User: The target is the hydrogenase maturation nickel metallochaperone HypA from Clostridiaceae.

Target sequence: MHDSFLMQNISKGINEVCRKNNLKKVTLIDISVGFSSHITEKNLLEHLVDLNSEVVDENTQVKVNYEDMPELMAVIKKVEGEKR

Starting nanobody: EVQLVESGGGLVQPGRSLTLSCAASGFTIDNYIAGWYRQAPGKQRELVAAISVHDTDYADSVKGRFTISRDNAKNSIYLQMNSLRPEDTALYYCAAFDIVRDLPYWGQGTQVTVSS

The two are predicted to dock like this:
Amino acid sequence: MHDSFLMQNISKGINEVCRKNNLKKVTLIDISVGFSSHITEKNLLEHLVDLNSEVVDENTQVKVNYEDMPELMAVIKKVEGEKR
Amino acid sequence: EVQLVESGGGLVQPGRSLTLSCAASGFTIDNYIAGWYRQAPGKQRELVAAISVHDTDYADSVKGRFTISRDNAKNSIYLQMNSLRPEDTALYYCAAFDIVRDLPYWGQGTQVTVSS
Repeated sequence: MHDSFLMQNISKGINEVCRKNNLKKVTLIDISVGFSSHITEKNLLEHLVDLNSEVVDENTQVKVNYEDMPELMAVIKKVEGEKR
Repeated sequence: EVQLVESGGGLVQPGRSLTLSCAASGFTIDNYIAGWYRQAPGKQRELVAAISVHDTDYADSVKGRFTISRDNAKNSIYLQMNSLRPEDTALYYCAAFDIVRDLPYWGQGTQVTVSS
């Protein structure tokens, strides 16, 4: 089970996107993970509300796409939000 | 041009050690999540170890025996494999990806065979 490692790296990636794009609130997160991943839209949102509480809340839309990629690999496809 | 080149594989007896190396060129590996994956014949590729800026993660089957490390001056990652077992026999791949940039890179693999 490697969910903690991947969740932490997703959280850091979202913070980087928010910093670079000056986002104060995230409204959509679209991410791709491998078929073997235990990440779901529900559990990802729950973790991000906790880890990224300044920009993510319970109303943030999360899309998770499953693609042929190895365990622990993930790609943030899109982050939408409101600028500061 | 982006490349990952593995080396250090070979044939060893059970209980021995090997060190795998992966040299990156065309990008700075420190900015990436990097790791080692392996594939035995007839099996799916599986995670062995991963490293990010301050975190490491290991497959349960290798914890306590394998250690991943990074040397930024050499733009390389390593896998120290101790107490090798026949079930560690596989083609070992180095990989790197940036979760924001959608750039997964793979090496061609280096064979590790553990046999009497």

Expert: All structures and outcomes here are computed predictions, untested by experiment.

User: Numbering each chain sequentially, what happens on changing the binder's aspartate 55 to phenylalanine and aspartate 102 to valine?

Expert: Asp55 in CDR2 rests on target Phe5 and forms a salt bridge with Lys12, while Asp102 in CDR3 touches target Val75. The predicted effect is strongly negative. No reliable binding pose emerges, so neither change can be singled out.

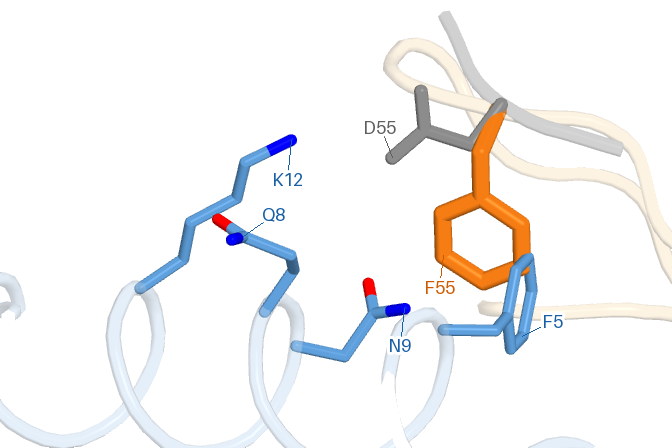
Aspartate 55 to phenylalanine is overlaid on the starting pose, with the old side chain gray, the new one orange and target Phe5, Gln8, Asn9 and Lys12 blue. Here and below, any dashes link polar atoms that lie close in one sampled model; the description keeps to bonds found in a majority of the models.

User: What about proline 104 to alanine?

Expert: Pro104 in CDR3 only grazes target Met73. Predicted affinity is higher, and this mutant becomes the template, the design on which further changes are made. Alanine makes no lasting contact, but binder Arg101 gains a salt bridge with target Glu16. Removing the rigid proline may let the loop settle differently.

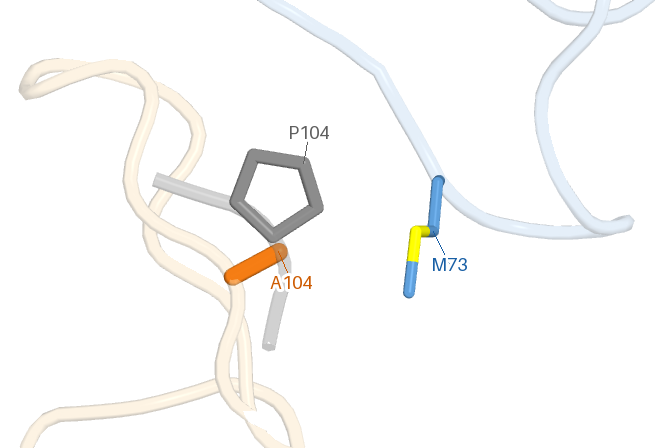
Proline 104 to alanine is shown beside target Met73.

User: And alanine 59 to leucine with valine 100 to leucine?

Expert: Ala59 in CDR2 brushes target His2, and Val100 in CDR3 sits against Gly13 and Val17 of the target helix. The pair is expected to reduce affinity. Leu59 has no stable partner, and Leu100 trades Val17 for Glu16. Packing increases at target Pro70 and Leu72, but hydrogen bonds to the backbone of Glu71 and Ile76 disappear, as does the Glu16 salt bridge. The longer leucine may displace CDR3.

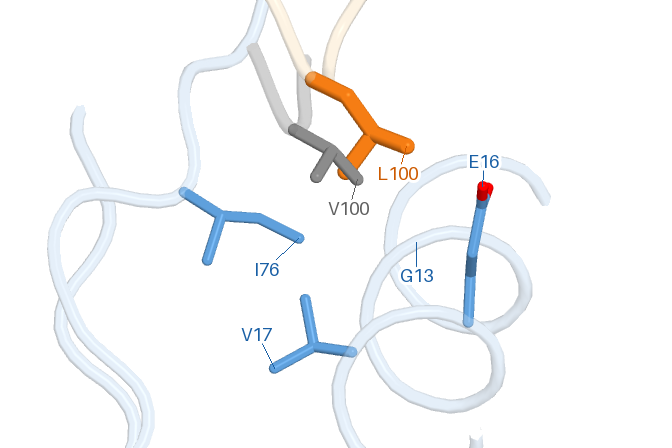
Valine 100 to leucine is shown with target Gly13, Glu16, Val17 and Ile76.

User: How does aspartate 57 to tyrosine fare?

Expert: Asp57 in CDR2 touches target Met1, His2, Phe5 and Leu72, and hydrogen-bonds to His2's side chain and backbone. There is a large predicted loss. The binder cannot be placed with confidence, perhaps because this particular template depends on those bonds.

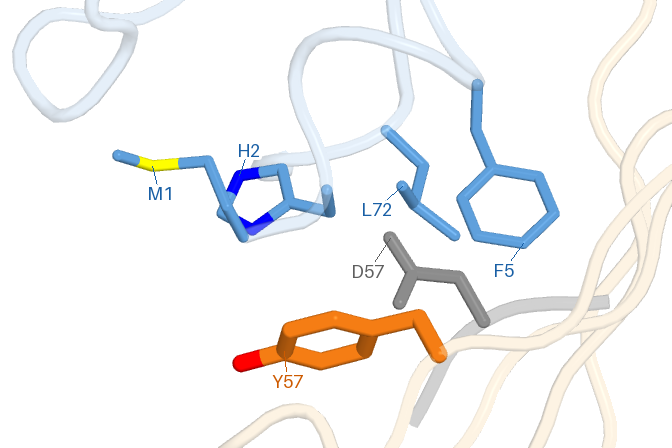
Aspartate 57 to tyrosine appears with target Met1, His2, Phe5 and Leu72.

User: What of serine 52 to valine, phenylalanine 97 to tryptophan, valine 100 to isoleucine and aspartate 102 to valine?

Expert: Ser52 in CDR2 meets target Phe5. In CDR3, Phe97 covers target Leu72 and Met73, Val100 lies on the helix, and Asp102 touches Val75 and pairs with Lys77. The combination is predicted to diminish binding sharply. Without a dependable pose, crowding by the larger side chains is only a guess.

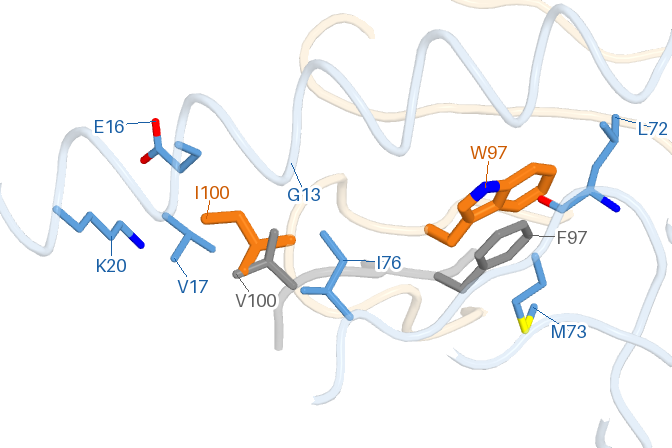
Valine 100 to isoleucine and phenylalanine 97 to tryptophan appear near target Gly13, Val17, Leu72 and Met73.

User: And arginine 101 to leucine with aspartate 102 to glycine?

Expert: These CDR3 residues form salt bridges with target Glu16 and Lys77 respectively, although Arg101 also lies near the like-charged Lys20. Predicted affinity is much lower. Both bridges go, and binder Tyr37 and Asp57 lose hydrogen bonds to target Glu71 and His2. New packing at target Pro70 and Leu72 also suggests a wider shift, so the cost may not come from charge alone.

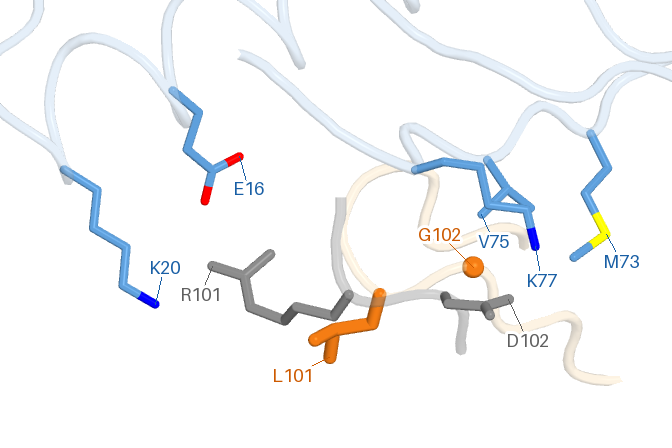
Aspartate 102 to glycine and arginine 101 to leucine are shown with target Glu16, Lys20, Val75 and Lys77.

User: What about tyrosine 32 to phenylalanine, alanine 34 to methionine, aspartate 57 to tyrosine and aspartate 102 to glycine?

Expert: Tyr32 and Ala34 in CDR1 have no regular target contact. Asp57 bonds to target His2, and Asp102 pairs with Lys77. The result is a large predicted gain, and all four changes enter the template. Tyr57 lies against target His2, Phe5 and Leu72, Gly102 skims Val75, and the CDR1 pair stays out of contact. Binder Ser52 gains a hydrogen bond to target Asn9, Phe97 moves from Leu72 to Pro70, and Ala104 replaces binder Trp106 on Met73.

Tyr57 alone is strongly unfavorable, so context matters. The CDR1 changes or the flexible glycine may reshape the binding surface, but no mutant separates their roles.

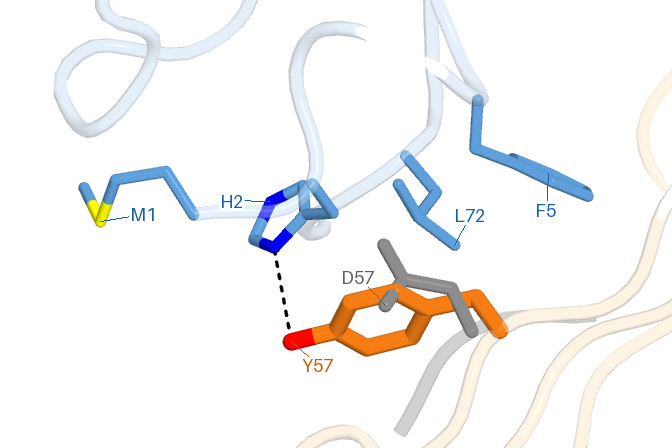
Aspartate 57 to tyrosine is drawn among target Met1, His2, Phe5 and Leu72.

User: What follows from histidine 54 to glycine and arginine 101 to leucine?

Expert: His54 in CDR2 leans on target Lys12, and Arg101 pairs with Glu16 near Lys20. Predicted affinity is essentially unchanged, so the template stays. Neither new residue holds a contact, though the backbone of binder Val53 now bonds to Lys12. The salt bridge seems dispensable here, possibly because repulsion from Lys20 offsets it.

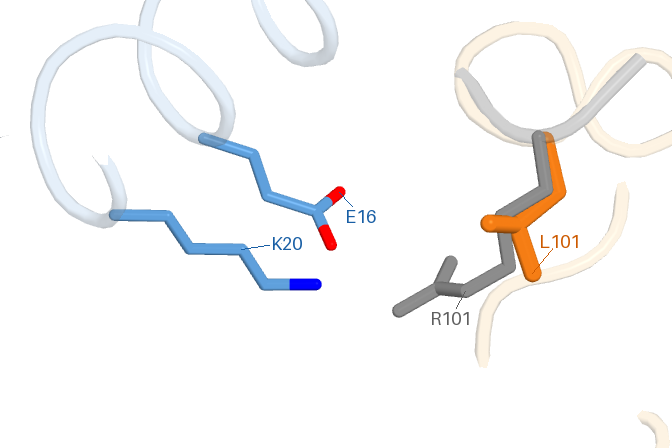
Arginine 101 to leucine is shown beside target Glu16 and Lys20.

User: And isoleucine 51 to asparagine, serine 52 to glycine, threonine 56 to serine and phenylalanine 97 to tyrosine?

Expert: In CDR2, Ile51 and Thr56 graze target Phe5, while Ser52 rests on it and bonds to Asn9. Phe97 contacts target Pro70 and Met73. The predicted effect is negative. Tyr97 adds a hydrogen bond to target Leu72's backbone, but Gly52 keeps only faint contacts and His54 leaves Lys12. A looser CDR2 may outweigh the new bond.

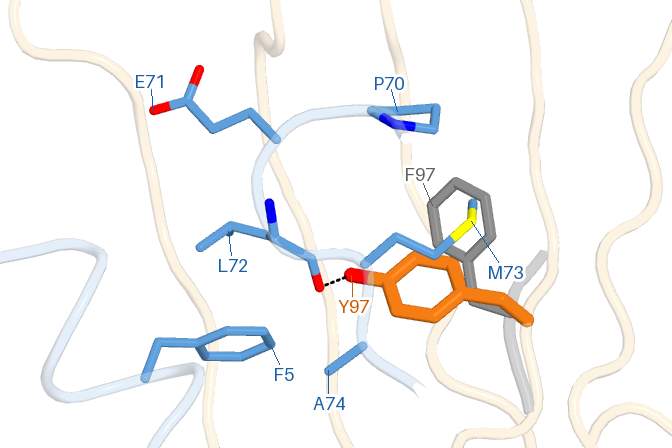
Phenylalanine 97 to tyrosine appears with target Pro70, Leu72 and Met73.

User: What does valine 100 to tryptophan do?

Expert: Val100 fits against target Gly13 and Val17. This change is expected to reduce affinity greatly. Tryptophan keeps only Val17, and binder Arg101 parts from Glu16. Glycine leaves a shallow hollow on a helix, and the indole is probably too big for it.

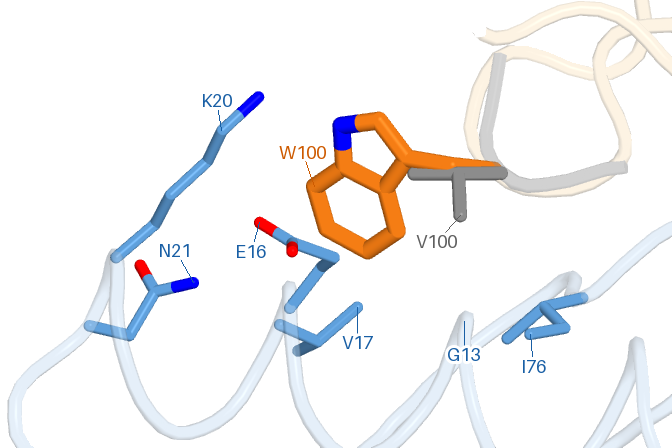
Valine 100 to tryptophan is shown against target Gly13, Glu16, Val17 and Lys20.

User: How about leucine 103 to proline?

Expert: Leu103 in CDR3 makes only glancing contact with target Met73. Predicted affinity falls steeply. Proline has no lasting contact, binder Ser52 loses its bond to Asn9, and Phe97 slides from target Pro70 to Leu72. Proline restricts the backbone and lacks an amide hydrogen, so it may distort the loop.

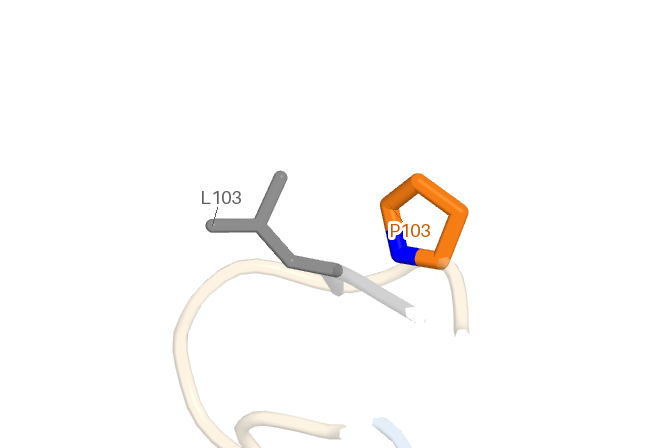
Leucine 103 to proline is shown with no target residue near enough to draw.

User: And isoleucine 33 to serine, alanine 50 to tryptophan, isoleucine 99 to tryptophan and arginine 101 to glutamine?

Expert: Ile33 in CDR1 and Ala50 in CDR2 meet target Phe5, with Ile33 also reaching Asn9. Ile99 in CDR3 touches target Asn9, Ala74 and Ile76, bonding backbone to backbone with Ile76, and Arg101 pairs with Glu16. The predicted loss is large. No trustworthy pose remains, plausibly because two tryptophans overfill spaces suited to smaller residues.

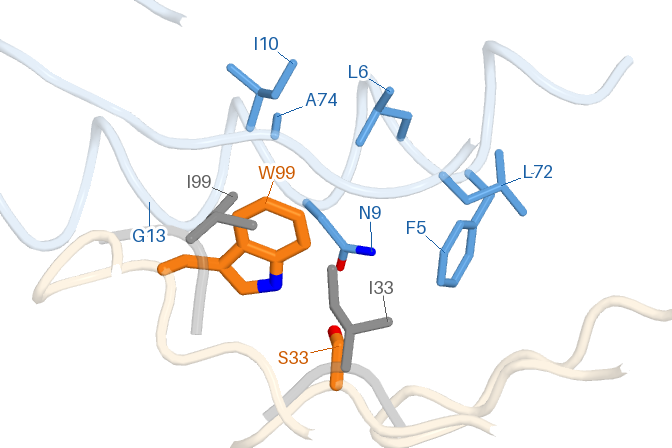
Isoleucine 99 to tryptophan and isoleucine 33 to serine appear with target Phe5, Asn9, Ile10 and Ala74.

User: What about isoleucine 51 to tyrosine, tyrosine 57 to tryptophan, phenylalanine 97 to proline and isoleucine 99 to arginine?

Expert: Ile51 brushes target Phe5, and Tyr57 covers His2, Phe5 and Leu72. Phe97 meets target Pro70 and Met73, while Ile99 lies between helix and strand. These changes are predicted to diminish binding severely. The pose is too uncertain to give contacts, though a charge in a largely nonpolar groove and a proline in place of an aromatic ring could both be costly.

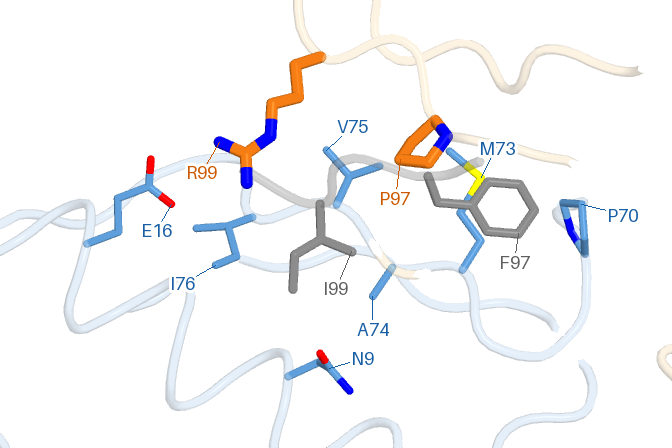
Isoleucine 99 to arginine and phenylalanine 97 to proline are overlaid on the template's pose near target Asn9, Pro70, Met73 and Ile76.

User: And serine 52 to glutamate, aspartate 55 to asparagine, glycine 102 to proline and leucine 103 to isoleucine?

Expert: Ser52 and Asp55 flank target Phe5, with Ser52 bonded to Asn9. Gly102 and Leu103 skim target Val75 and Met73 respectively. Predicted affinity is far lower. Glu52 gains a salt bridge to target Lys12, Asn55 bonds to Gln8 and Pro102 settles on Val75, while binder His54 and Arg101 lose their partners. The contacts do not explain so large a drop, though loop strain from proline might.

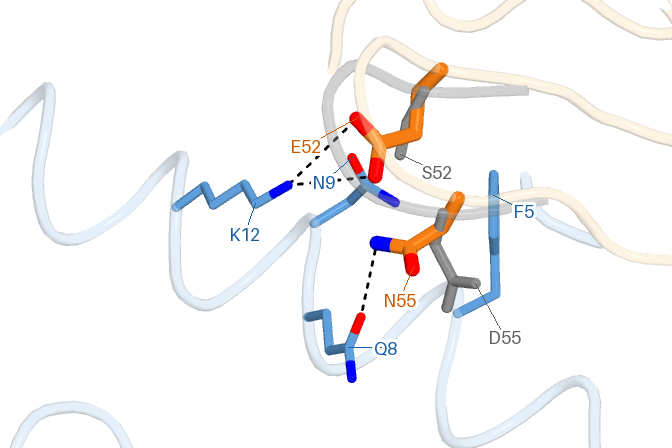
Serine 52 to glutamate and aspartate 55 to asparagine are drawn with target Phe5, Gln8, Asn9 and Lys12.

User: What happens with valine 100 to glutamate?

Expert: Val100 covers the nonpolar patch at target Gly13 and Val17. The predicted effect is strongly negative. Glutamate keeps Val17 and forms a salt bridge with Lys20, but leaves Gly13, and binder Arg101 loses Glu16. An exposed charge pair probably cannot replace valine's close hydrophobic fit.

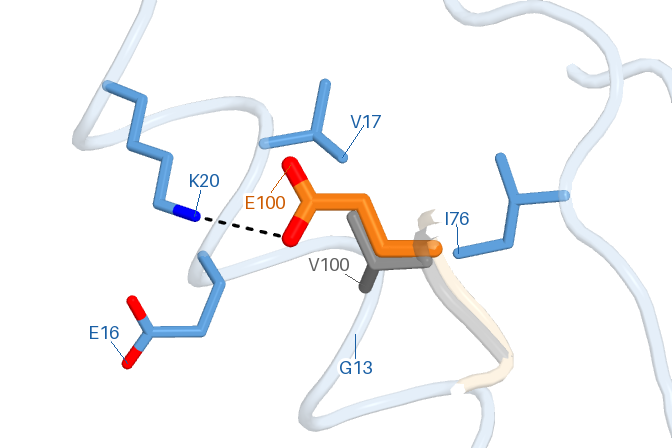
Valine 100 to glutamate appears beside target Gly13, Glu16, Val17 and Lys20.

User: And tyrosine 57 to arginine with isoleucine 99 to methionine?

Expert: Tyr57 touches target His2, Phe5 and Leu72, and Ile99 touches Asn9, Ala74 and Ile76. The pair is predicted to boost binding, and both changes join the template. Arg57 keeps Phe5 and Leu72, while binder His54 eases off Lys12. Met99 retains isoleucine's contacts and backbone bond and adds target Ile10, so its flexible, unbranched chain may fill the groove better.

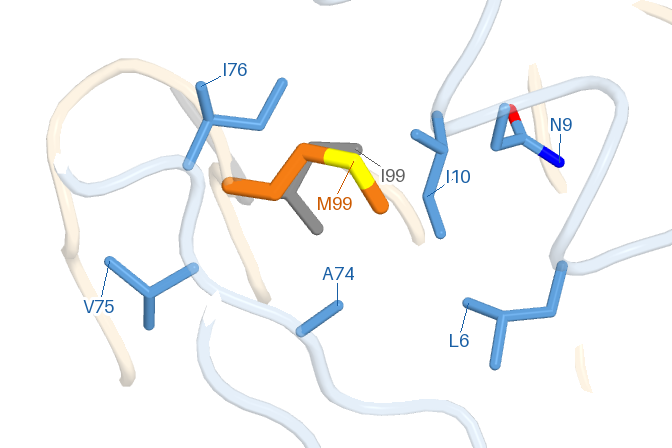
Isoleucine 99 to methionine is shown among target Leu6, Asn9, Ile10, Ala74 and Ile76.

User: What does methionine 99 to isoleucine do by itself?

Expert: Met99 spans target Asn9, Ile10, Ala74 and Ile76. Reverting it brings a predicted loss. Isoleucine keeps the backbone bond but exchanges Ile10 for Val75. Because binder Arg57 is unchanged, this mutant isolates a benefit from methionine, probably one of shape.

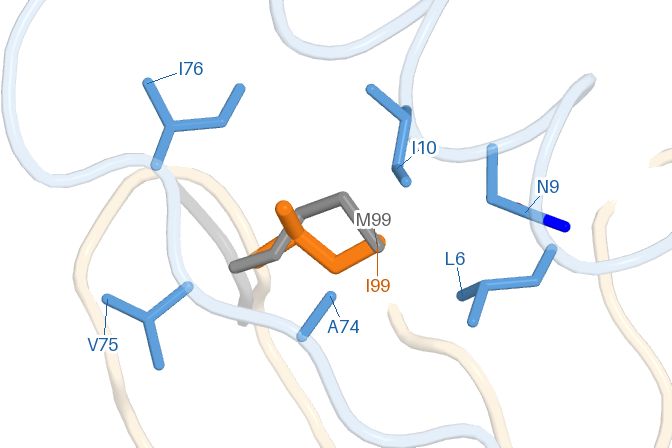
Methionine 99 to isoleucine is shown with target Asn9, Ile10, Ala74, Val75 and Ile76.

User: What about histidine 54 to glycine, threonine 56 to isoleucine, phenylalanine 97 to glycine and methionine 99 to isoleucine?

Expert: His54 and Thr56 lightly touch target Lys12 and Phe5 respectively, Phe97 presses on Met73, and Met99 fills the groove. This set is expected to reduce affinity substantially. Gly97 hardly reaches Met73, binder Ala104 loses it too, and Arg101 leaves Glu16. Ile99 does reach target Ile10 here, so that contact alone is not enough. Removing the aromatic ring plausibly adds to the cost of losing methionine.

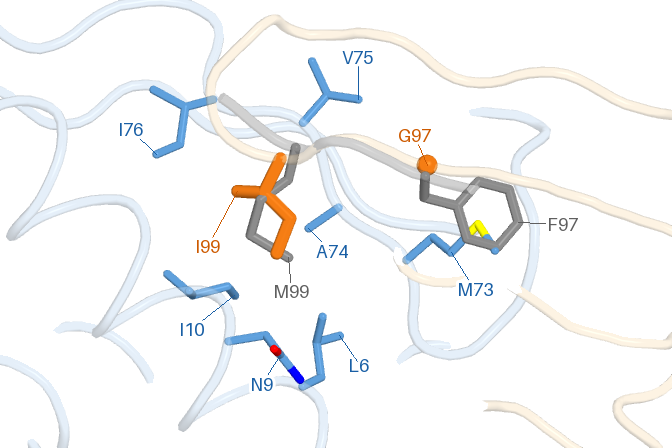
Methionine 99 to isoleucine and phenylalanine 97 to glycine appear with target Asn9, Ile10, Met73 and Ile76.

User: And serine 52 to phenylalanine?

Expert: Ser52 sits against target Phe5. Predicted affinity is lower. The ring touches Phe5, Asn9 and Lys12, so contacts alone do not explain the result. Its bulk may suit this partly polar spot poorly.

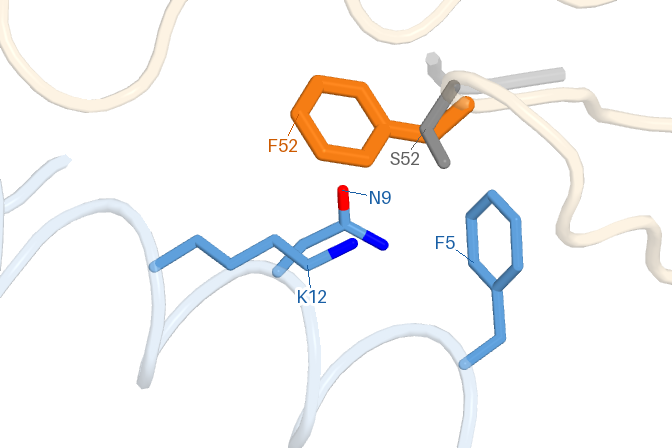
Serine 52 to phenylalanine is drawn beside target Phe5, Asn9 and Lys12.

User: Which design is best overall?

Expert: The current template, whose predicted affinity is much higher than the starting nanobody's. It carries tyrosine 32 to phenylalanine, alanine 34 to methionine, aspartate 57 to arginine, isoleucine 99 to methionine, aspartate 102 to glycine and proline 104 to alanine.

Its sequence: EVQLVESGGGLVQPGRSLTLSCAASGFTIDNFIMGWYRQAPGKQRELVAAISVHDTRYADSVKGRFTISRDNAKNSIYLQMNSLRPEDTALYYCAAFDMVRGLAYWGQGTQVTVSS

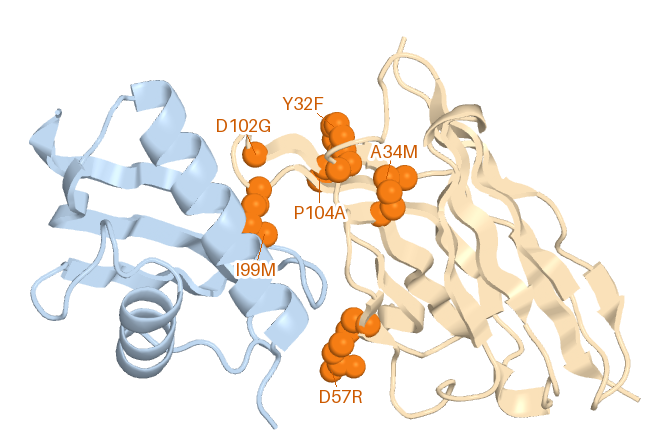
The whole final complex shows the target in pale blue, the binder in pale orange and the changed side chains as orange spheres.

User: What does this target want from a binder?

Expert: The predictions favor a closely fitted, mostly nonpolar surface. In CDR3, they prefer methionine at 99 between the target's helix and strand, with its backbone bonded to Ile76, and a compact valine at 100 over Gly13 and Val17. Binder Phe97 and Ala104 cover target Met73, while framework Tyr37, Leu47 and Trp106 hold the target loop from Pro70 to Leu72.

Target Phe5 is surrounded by binder Ile33, Ala50, Ser52, Asp55 and Arg57. Serine is favored at 52, whereas the best choice at 57 depends on the rest of the binder. The salt bridge from binder Arg101 appears optional.

The predictions disfavor bulk or negative charge at 100, phenylalanine at 52 and proline at 103. Replacing Phe97 or putting tryptophan or arginine at 99 also looks risky, though that evidence comes only from combined changes.